Mutating an antibody Fv against NusG

The target is transcription termination/antitermination protein NusG from Pseudomonadota: MNENVQDNVPDEVPASDAGAPAQDAAPLSVPVSNKRWYVVHVYSGMEKSVMRALTERIERAGMSEQFGQILVPTEEVVEVKNGSKSVTERRFFPGYVLVEMEMTDETWHLVKNTSKVTGFIGGKSNKPTPIPAREIDKIMQQVQEGVEKPRPKVLYEVGEQVRIKEGPFTDFNGNVEEVNYEKSKVRVTVTIFGRATPVELEFGQVEKV

The starting design, numbered sequentially along each chain: VH: EVQLVESGGGLIQPGGSLRLSCAASGLTLSDNDMHWVRQAPGKGLEWVSVLESGGNTAYADSVKGRFTISRNNSKNTLYLQMNSLRAEDTAIYYCARLDPRGFNSWGQGTLVTVSS VL: DIQMTQSPSSVSASVGDRVTITCRASQGIFLFLAWYQQKPGKAPQLLIYASFASASGVPPRFSGSGSGTDFTLTITSLQPEDFASYYCQQSVLPDNITFGGGTKVEIK

Structure prediction before any mutation:
């Protein structure tokens, strides 16, 4: 008996309802829409070490599904010293780390109890205010513009530690496994959630630590 | 409750010197970034100087070389030594604490008047 | 230095009006902008920090928005105690602090 006529003939019909997939009841994938971006205050100069510590603690606690990206806002600066160019990384916002996470008592405590974290920004006491959704795109664009400055040529050696400045692994550290100078590519092993993951990157996507 | 009380303002001739004080209670100066902010009569706010908790100092270009920020930790008192004063230094001088939420503690200010 | 351009410099308004004040940074400051209220003869008081976060005790009629270079303070229903001067301030670097030029909100 199929008498649920309201669902198939709405007054204002979007075109997607004509295809009526069975997925309306329960999507198979869990979207990241449960996660919001938060501003976390840390001791100045400790931003990268906090990012690494959070990543490790999230994996150890089995909370990888409740966290997304962790971002330290930085820019590259090209300086000329004694007739040679060098790349210096400078932070836009010393003492701040942006964390994409689902806010629960457990995730709050994980972040708050991480070494060199002083707390979340916004809201009353332990109820932080997430970054408004409408502002996230602007913030992400600003961070990307800070990373896209001109890159000097640099030489990399196998076993050298590098930091990733572009792509989904931005601000992760990794070890160089292989260098291809002809194609200007480098293969870097990055530890993500406790797993060694090889990633192929261009020279401009990494920097020396 | 945090309280900041400025003192040491007054009338001085151009080229003179004054030392401002800011007595703090309810916070420890050496654990905080402490600032001087000034406001000329009828004008907006102008940042003057910082003494960071780690001891680093910085100054606005308009006062660099003439003003020196310092503190005495045992008295929990911040200072601004102002030398070679000019008419444009006439202002109310505020002592303020900056933390990640902004300037969340201010004194009531002390007036410095520089005129002949 | 990061220059902060605040507008308007003054506005005449009546109780109940919606007032919008804007602040533009000369370069990106992400969301690290604060708004202050100052009444005559008084020290400034923090209203909004991190562009959108209300300070303790601030009425809900005050709201902040913006990121990057363009920021807004909105008062949705002006009250008699809101006639004051308002300042934006950036603190991207602890040794490079700048304020906007201020906006005086006056009774019409």
């Amino acid at each position: 008996m199929n008498e649920n006529v309201q669902d198939n003939v709405p007054d204002e019909v979007p075109a997607s309802d004509a295809g009526a997939p069975a997925q309306d009841a329960a999507p198979l994938s869990v979207p990241v829409s449960n996660k919001r971006w938060y501003v976390v205050h840390v001791y100045s100069g400790m931003e990268k070490s906090v990012m690494r510590a959070l990543t490790e603690r999230i994996e150890r606690a089995g909370m990888s599904e409740q966290f997304g990206q962790i971002l330290v806002p930085t820019e590259e600066v090209v300086e000329v010293k004694n007739g040679s160019k060098s790349v210096t990384e400078r932070r836009f916002f010393p003492g701040y780390v942006l964390v994409e996470m689902e806010m629960t008592d457990e995730t709050w405590h994980l972040v708050k109890n991480t070494s060199k974290v002083t707390g979340f920004i916004g809201g009353k006491s332990n109820k932080p205010t997430p970054i408004p959704a409408r502002e996230i795109d602007k913030i992400m664009q600003q961070v990307q513009e800070g990373v896209e400055k001109p890159r000097p040529k640099v030489l990399y050696e196998v076993g050298e530690q590098v930091r990733i400045k572009e792509g989904p692994f931005t601000d992760f550290n990794g070890n160089v496994e292989e260098v291809n100078y002809e194609k200007s590519k480098v293969r870097v092993t990055v530890t993500i959630f406790g797993r060694a993951t090889p990633v192929e990157l261009e020279f401009g996507q990494v920097e020396k630590v | 409750e945090v309280q900041l009380v400025e003192s040491g303002g007054g009338l001085i001739q151009p080229g003179g010197s004054l030392r401002l004080s800011c007595a703090a209670s309810g916070l420890t100066l050496s654990d905080n970034d402490m600032h001087w902010v000034r406001q000329a009569p009828g004008k907006g706010l102008e940042w003057v100087s910082v003494l960071e908790s780690g001891g680093n100092t910085a100054y606005a270009d308009s006062v660099k070389g003439r003003f020196t920020i310092s503190r005495n930790n045992s008295k929990n008192t911040l200072y601004l030594q102002m030398n070679s004063l000019r008419a444009e230094d006439t202002a109310i001088y505020y002592c303020a604490r900056l933390d990640p939420r902004g300037f969340n503690s201010w004194g009531q200010g002390t007036l410095v008047t520089v005129s002949s | 230095d990061i220059q902060m351009t605040q507008s308007p410099s003054s506005v005449s308004a009546s109780v109940g009006d919606r007032v919008t004040i804007t602040c533009r940074a000369s370069q990106g400051i992400f969301l690290f902008l604060a708004w202050y209220q100052q009444k005559p003869g008084k020290a400034p008081q923090l209203l909004i920090y991190a562009s959108f976060a209300s300070a303790s005790g601030v009425p809900p009629r005050f709201s902040g928005s913006g990121s990057g270079t363009d920021f807004t303070l909105t008062i949705t229903s002006l009250q008699p105690e809101d006639f004051a001067s308002y300042y934006c301030q950036q603190s991207v670097l602890p040794d490079n602090i700048t304020f906007g030029g201020g906006t005086k909100v006056e009774i019409k």

Every structure and binding outcome here comes from prediction, not measurement.

Step 1. Q: The starting design has no reliable pose, so its contacts are unknown. Does mutating VL leucine 31 to asparagine, in CDR-L1, reduce predicted affinity? A: Yes, it reduces it. The polar replacement yields no dependable pose to explain why.

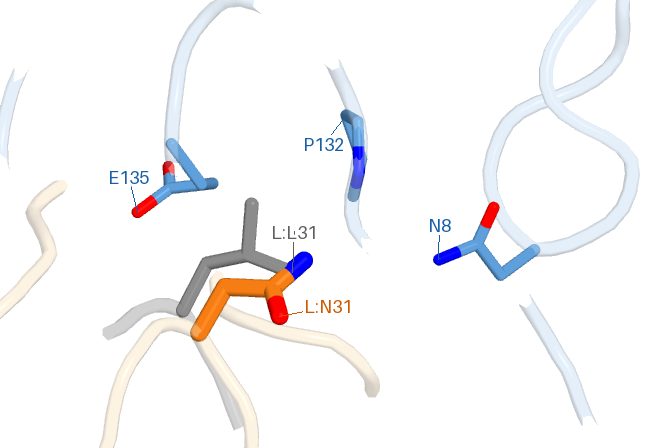
VL leucine 31 to asparagine near target Pro132 and Glu135, with the old side chain gray, the new orange and target residues blue. The close-ups each come from a single predicted structure, whose polar contacts are dashed; the discussion ignores those that don't recur across predictions.

Step 2. Q: Is predicted binding lost with VL phenylalanine 52 to methionine, in CDR-L2? A: Yes, it declines. A flexible chain replaces the ring, and placement stays uncertain.

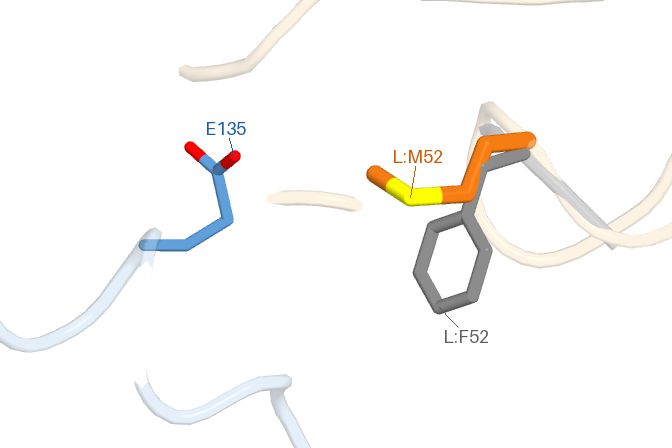
VL phenylalanine 52 to methionine, with target Glu135.

Step 3. Q: Is modelled binding better after VL phenylalanine 32 to tryptophan, alanine 53 to leucine and leucine 93 to tyrosine, one in each CDR? A: No, it is worse. All three add bulk, but without a trustworthy pose none can be singled out.

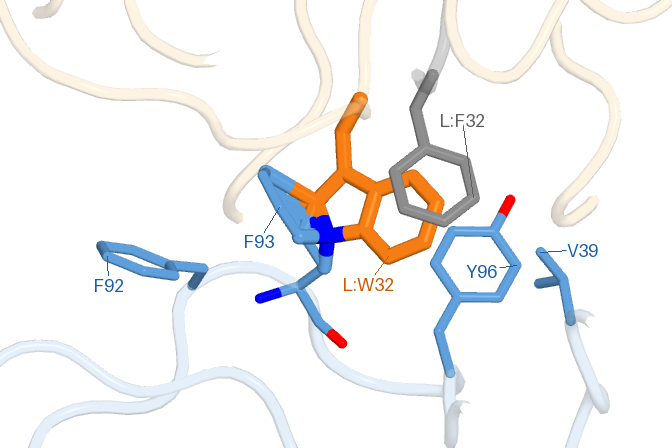
VL phenylalanine 32 to tryptophan, with target Phe93 and Tyr96.

Step 4. Q: How do VL isoleucine 29 to aspartate, phenylalanine 32 to valine and phenylalanine 52 to tryptophan affect the bound state? A: It is predicted to be destabilised. CDR-L1 gains a charge and loses a ring, and the pose remains unresolved.

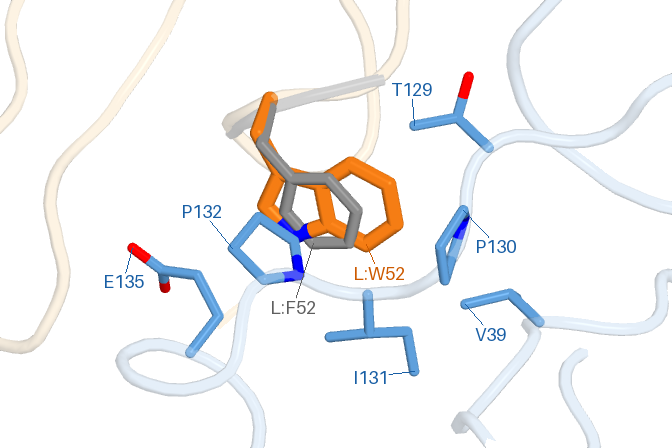
VL phenylalanine 52 to tryptophan, with target Thr129 through Pro132.

Step 5. Q: Is computed binding enhanced by VL phenylalanine 30 to leucine, in CDR-L1, with framework tyrosine 49 to glycine? A: No, diminished. Two aromatic rings disappear, with no reliable contacts to show which matters.

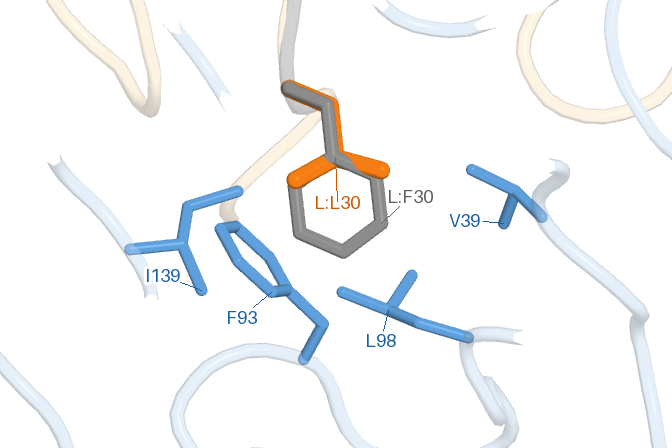
VL phenylalanine 30 to leucine, with target Phe93, Leu98 and Ile139.

Step 6. Q: Does VL phenylalanine 52 to isoleucine reduce predicted affinity? A: Yes. Placement is still doubtful, though this and methionine suggest that hydrophobicity alone cannot replace the ring. The starting sequence remains the working design.

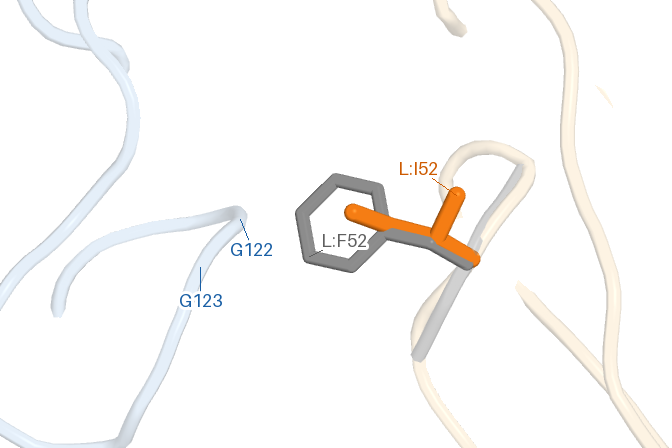
VL phenylalanine 52 to isoleucine, with target Gly122 and Gly123.

Step 7. Q: Is binding lost with VL phenylalanine 32 to leucine? A: No, a large gain is predicted, and this becomes the working design. A credible pose emerges, with VL Leu32 against target Phe93 and Tyr96. Leucine may fit beside these rings where phenylalanine is too bulky. Valine is smaller too, but its companion mutations obscure its effect in step 4.

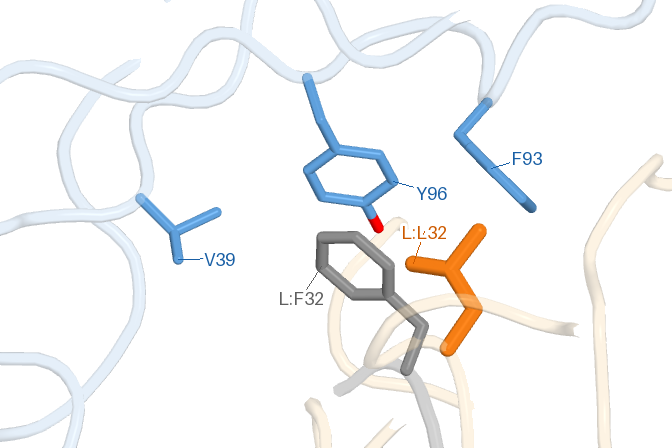
VL phenylalanine 32 to leucine, with target Phe93 and Tyr96.

Step 8. Q: VL Phe30 meets target Pro73, Phe93, Leu98 and Ile139; VL Ala50 grazes target Ile121; VL Phe52 lies along target Thr129 through Pro132. Is predicted binding better after VL phenylalanine 30 to tyrosine, alanine 50 to methionine and phenylalanine 52 to valine? A: No, it is far worse, and the pose becomes unreliable. A hydroxyl in a hydrophobic patch, crowding at 50 or the missing ring at 52 could each contribute.

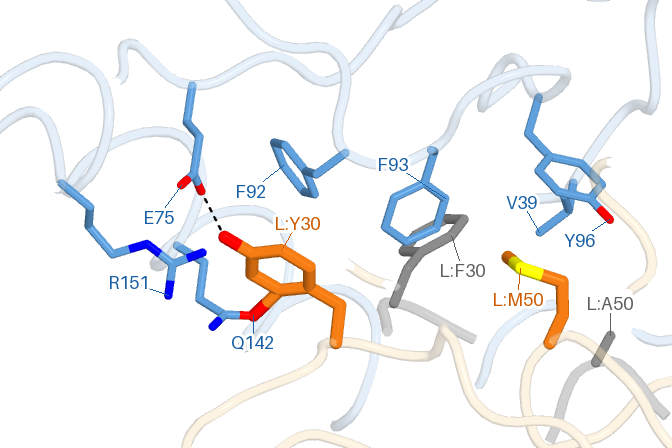
VL phenylalanine 30 to tyrosine and alanine 50 to methionine, with target Phe93 and Tyr96.

Step 9. Q: VH Asn56, in CDR-H2, has no lasting contact, while VL Leu32 touches target Phe93 and Tyr96. What do VH asparagine 56 to serine and VL leucine 32 to histidine do to the bound state? A: It is stabilised in the model, and both carry forward. VL His32 retains those contacts and hydrogen-bonds to the target's Pro94 backbone. VL Phe30, Leu31 and Ala50 now meet target Tyr96, although VL Ser67 loses target Glu135 and Ile139, and VL Val92 loses target Phe93. Since VH Ser56 stays unengaged, histidine's compact polar ring is the likelier cause, though it is not tested alone.

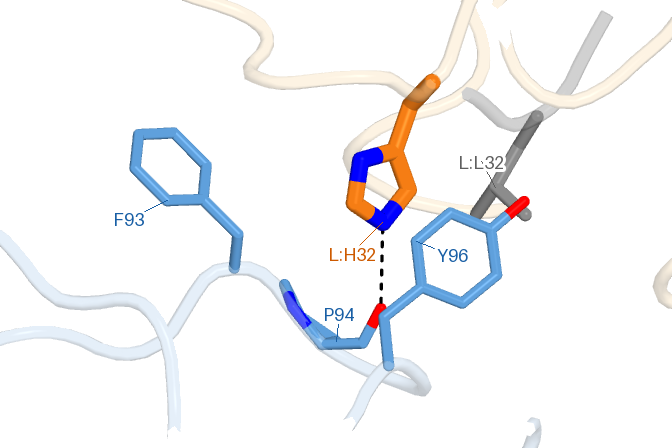
VL leucine 32 to histidine, with target Phe93, Pro94 and Tyr96.

Step 10. Q: VL Phe30 occupies its hydrophobic patch, VL Leu31 touches target Tyr96 and Ile139, and VL Phe52 meets target Val39, Thr129, Ile131 and Pro132. Is predicted binding enhanced by VL phenylalanine 30 to tyrosine, leucine 31 to methionine and phenylalanine 52 to tyrosine? A: No, greatly diminished, leaving no dependable pose. Tyrosine at 30 recurs from step 8, suggesting, without proving, a cost for burying its hydroxyl.

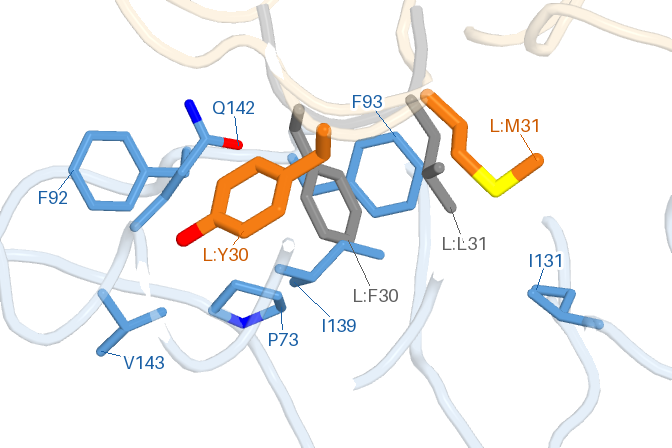
VL phenylalanine 30 to tyrosine and leucine 31 to methionine, with target Pro73, Phe93 and Ile139.

Step 11. Q: VL Tyr49 rests on target Ile121 and hydrogen-bonds to the target's Gly122 backbone; VL Phe52 sits as before. Do VL tyrosine 49 to phenylalanine and phenylalanine 52 to glutamine reduce predicted affinity? A: Yes, sharply, and placement becomes uncertain. Losing the hydrogen-bonding hydroxyl, the aromatic surface at 52, or both may be responsible.

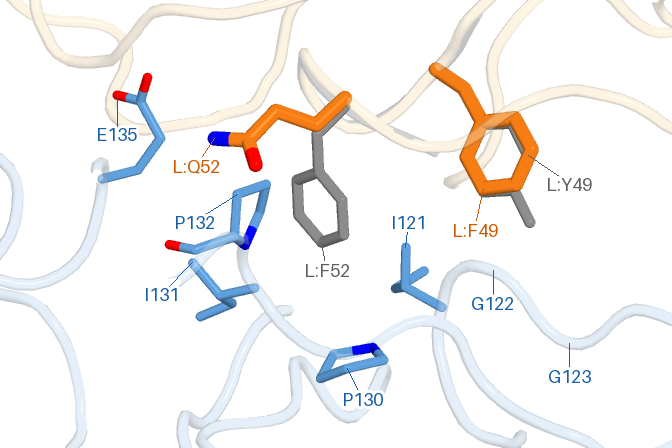
VL tyrosine 49 to phenylalanine and phenylalanine 52 to glutamine, with target Ile121, Gly122 and Pro132.

Step 12. Q: Is binding lost with VH glutamate 52 to tyrosine (CDR-H2), VL phenylalanine 52 to tyrosine and VL aspartate 95 to asparagine (CDR-L3)? Of these, only VL Phe52 steadily touches the target. A: No, a gain is predicted, and all three join the working design. VL Tyr52 keeps the ring's contacts and adds target Pro130. VL Val92 regains target Phe93, while VL Ser67 loses a hydrogen bond to target Gln142. Broader packing may help, but so might removing two negative charges, although neither of those sites gains steady contact.

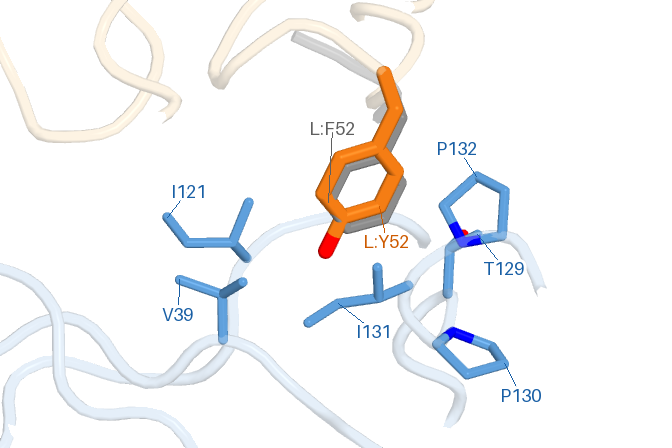
VL phenylalanine 52 to tyrosine, with target Val39 and Thr129 through Pro132.

Step 13. Q: Is modelled binding better after VH threonine 28 to serine (CDR-H1) with VL valine 92 to leucine and asparagine 96 to methionine (CDR-L3)? Only VL Val92 has a consistent partner, target Phe93. A: No, it is worse. VL Leu92 reaches target Pro94 as well as Phe93, and the others remain unengaged, so the contacts do not explain the decline.

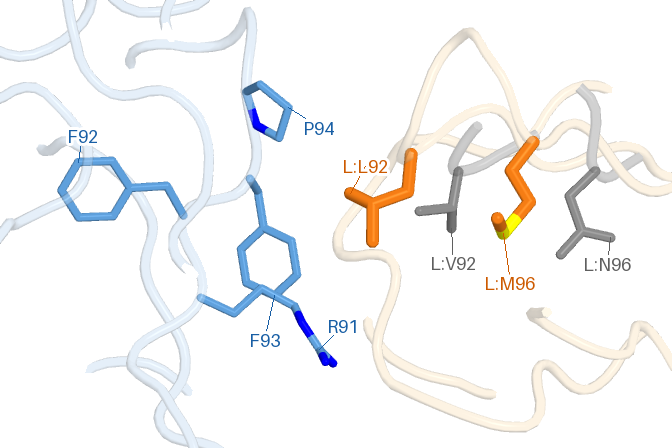
VL valine 92 to leucine and asparagine 96 to methionine, with target Phe93 and Pro94.

Step 14. Q: VL Gly28, in CDR-L1, brushes target Glu75, Arg91 and Phe93. VL Tyr49 engages target Ile121 and Gly122, which VL Ala53 only skims. How do VL glycine 28 to glutamate, tyrosine 49 to glutamine and alanine 53 to leucine affect the bound state? A: It is predicted to be strongly destabilised, with no clear pose. Polar glutamine may cover target Ile121 poorly, glutamate may repel target Glu75, or leucine may crowd the interface.

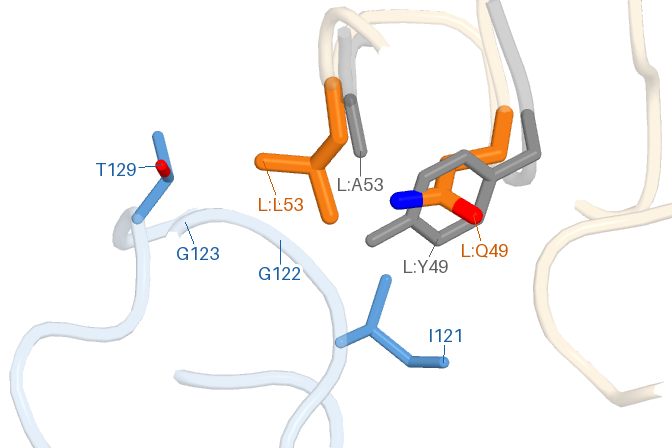
VL tyrosine 49 to glutamine and alanine 53 to leucine, with target Ile121 and Gly122.

Step 15. Q: VL Gly28 and Tyr49 sit as before, and VL Leu93 touches target Pro94. Is predicted binding enhanced by VL glycine 28 to lysine, tyrosine 49 to leucine and leucine 93 to glutamine? A: Yes, enhanced, and all three are kept. The pose shifts: VL Lys28 lies against target Phe93, VL Leu49 retains target Ile121 without the Gly122 bond, and VL Gln93 disengages. VH Arg101 gains packing and a hydrogen bond to the backbone at target Thr118, while VL Gly66 loses its bond to target Glu135. The new contacts plausibly outweigh the losses, with no single mutation isolated.

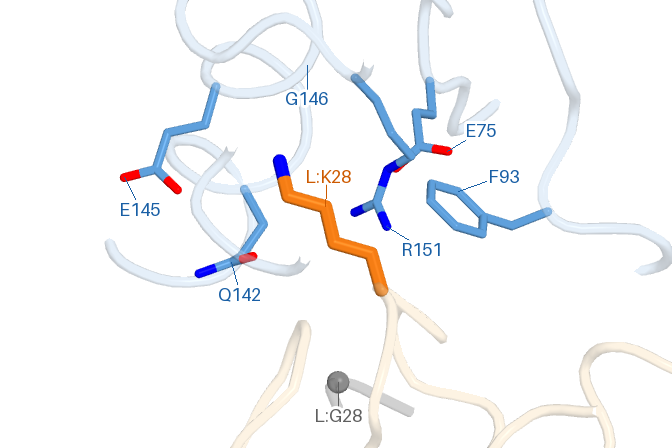
VL glycine 28 to lysine, with target Glu75, Phe93 and Glu145.

Step 15 gives the best design overall, with a confident pose and far better predicted binding than the start: VH: EVQLVESGGGLIQPGGSLRLSCAASGLTLSDNDMHWVRQAPGKGLEWVSVLYSGGSTAYADSVKGRFTISRNNSKNTLYLQMNSLRAEDTAIYYCARLDPRGFNSWGQGTLVTVSS VL: DIQMTQSPSSVSASVGDRVTITCRASQKIFLHLAWYQQKPGKAPQLLILASYASASGVPPRFSGSGSGTDFTLTITSLQPEDFASYYCQQSVQPNNITFGGGTKVEIK

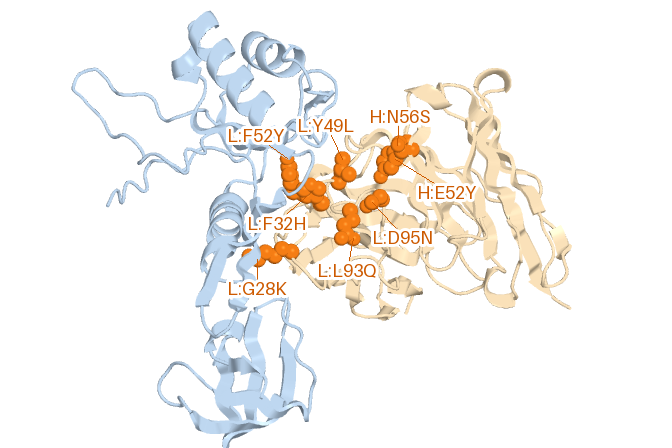
The final complex, with target pale blue, binder pale orange and side chains that differ from the start as orange spheres.

The predictions favor an interface carried mainly by VL. Target Phe93 and Tyr96 suit a medium-sized residue at VL 32: leucine or, apparently better, histidine bonding to the target backbone. VL Phe30 covers the adjoining hydrophobic patch, supported by VL Lys28, Leu31, Ala50 and Val92. VL 52 favors phenylalanine or tyrosine along target Thr129 through Pro132, and in the final pose tyrosine hydrogen-bonds to the Thr129 backbone. VL 49 seems to need hydrophobic contact with target Ile121 more than a hydrogen bond. In CDR-H3, VH Pro100 and Arg101 rest on target His41, with the arginine also holding target Thr118.

The predictions disfavor non-aromatic residues at VL 52. On evidence from combined mutations only, they also argue against tyrosine at VL 30, tryptophan at VL 32, glycine or glutamine at VL 49, and leucine at VL 53.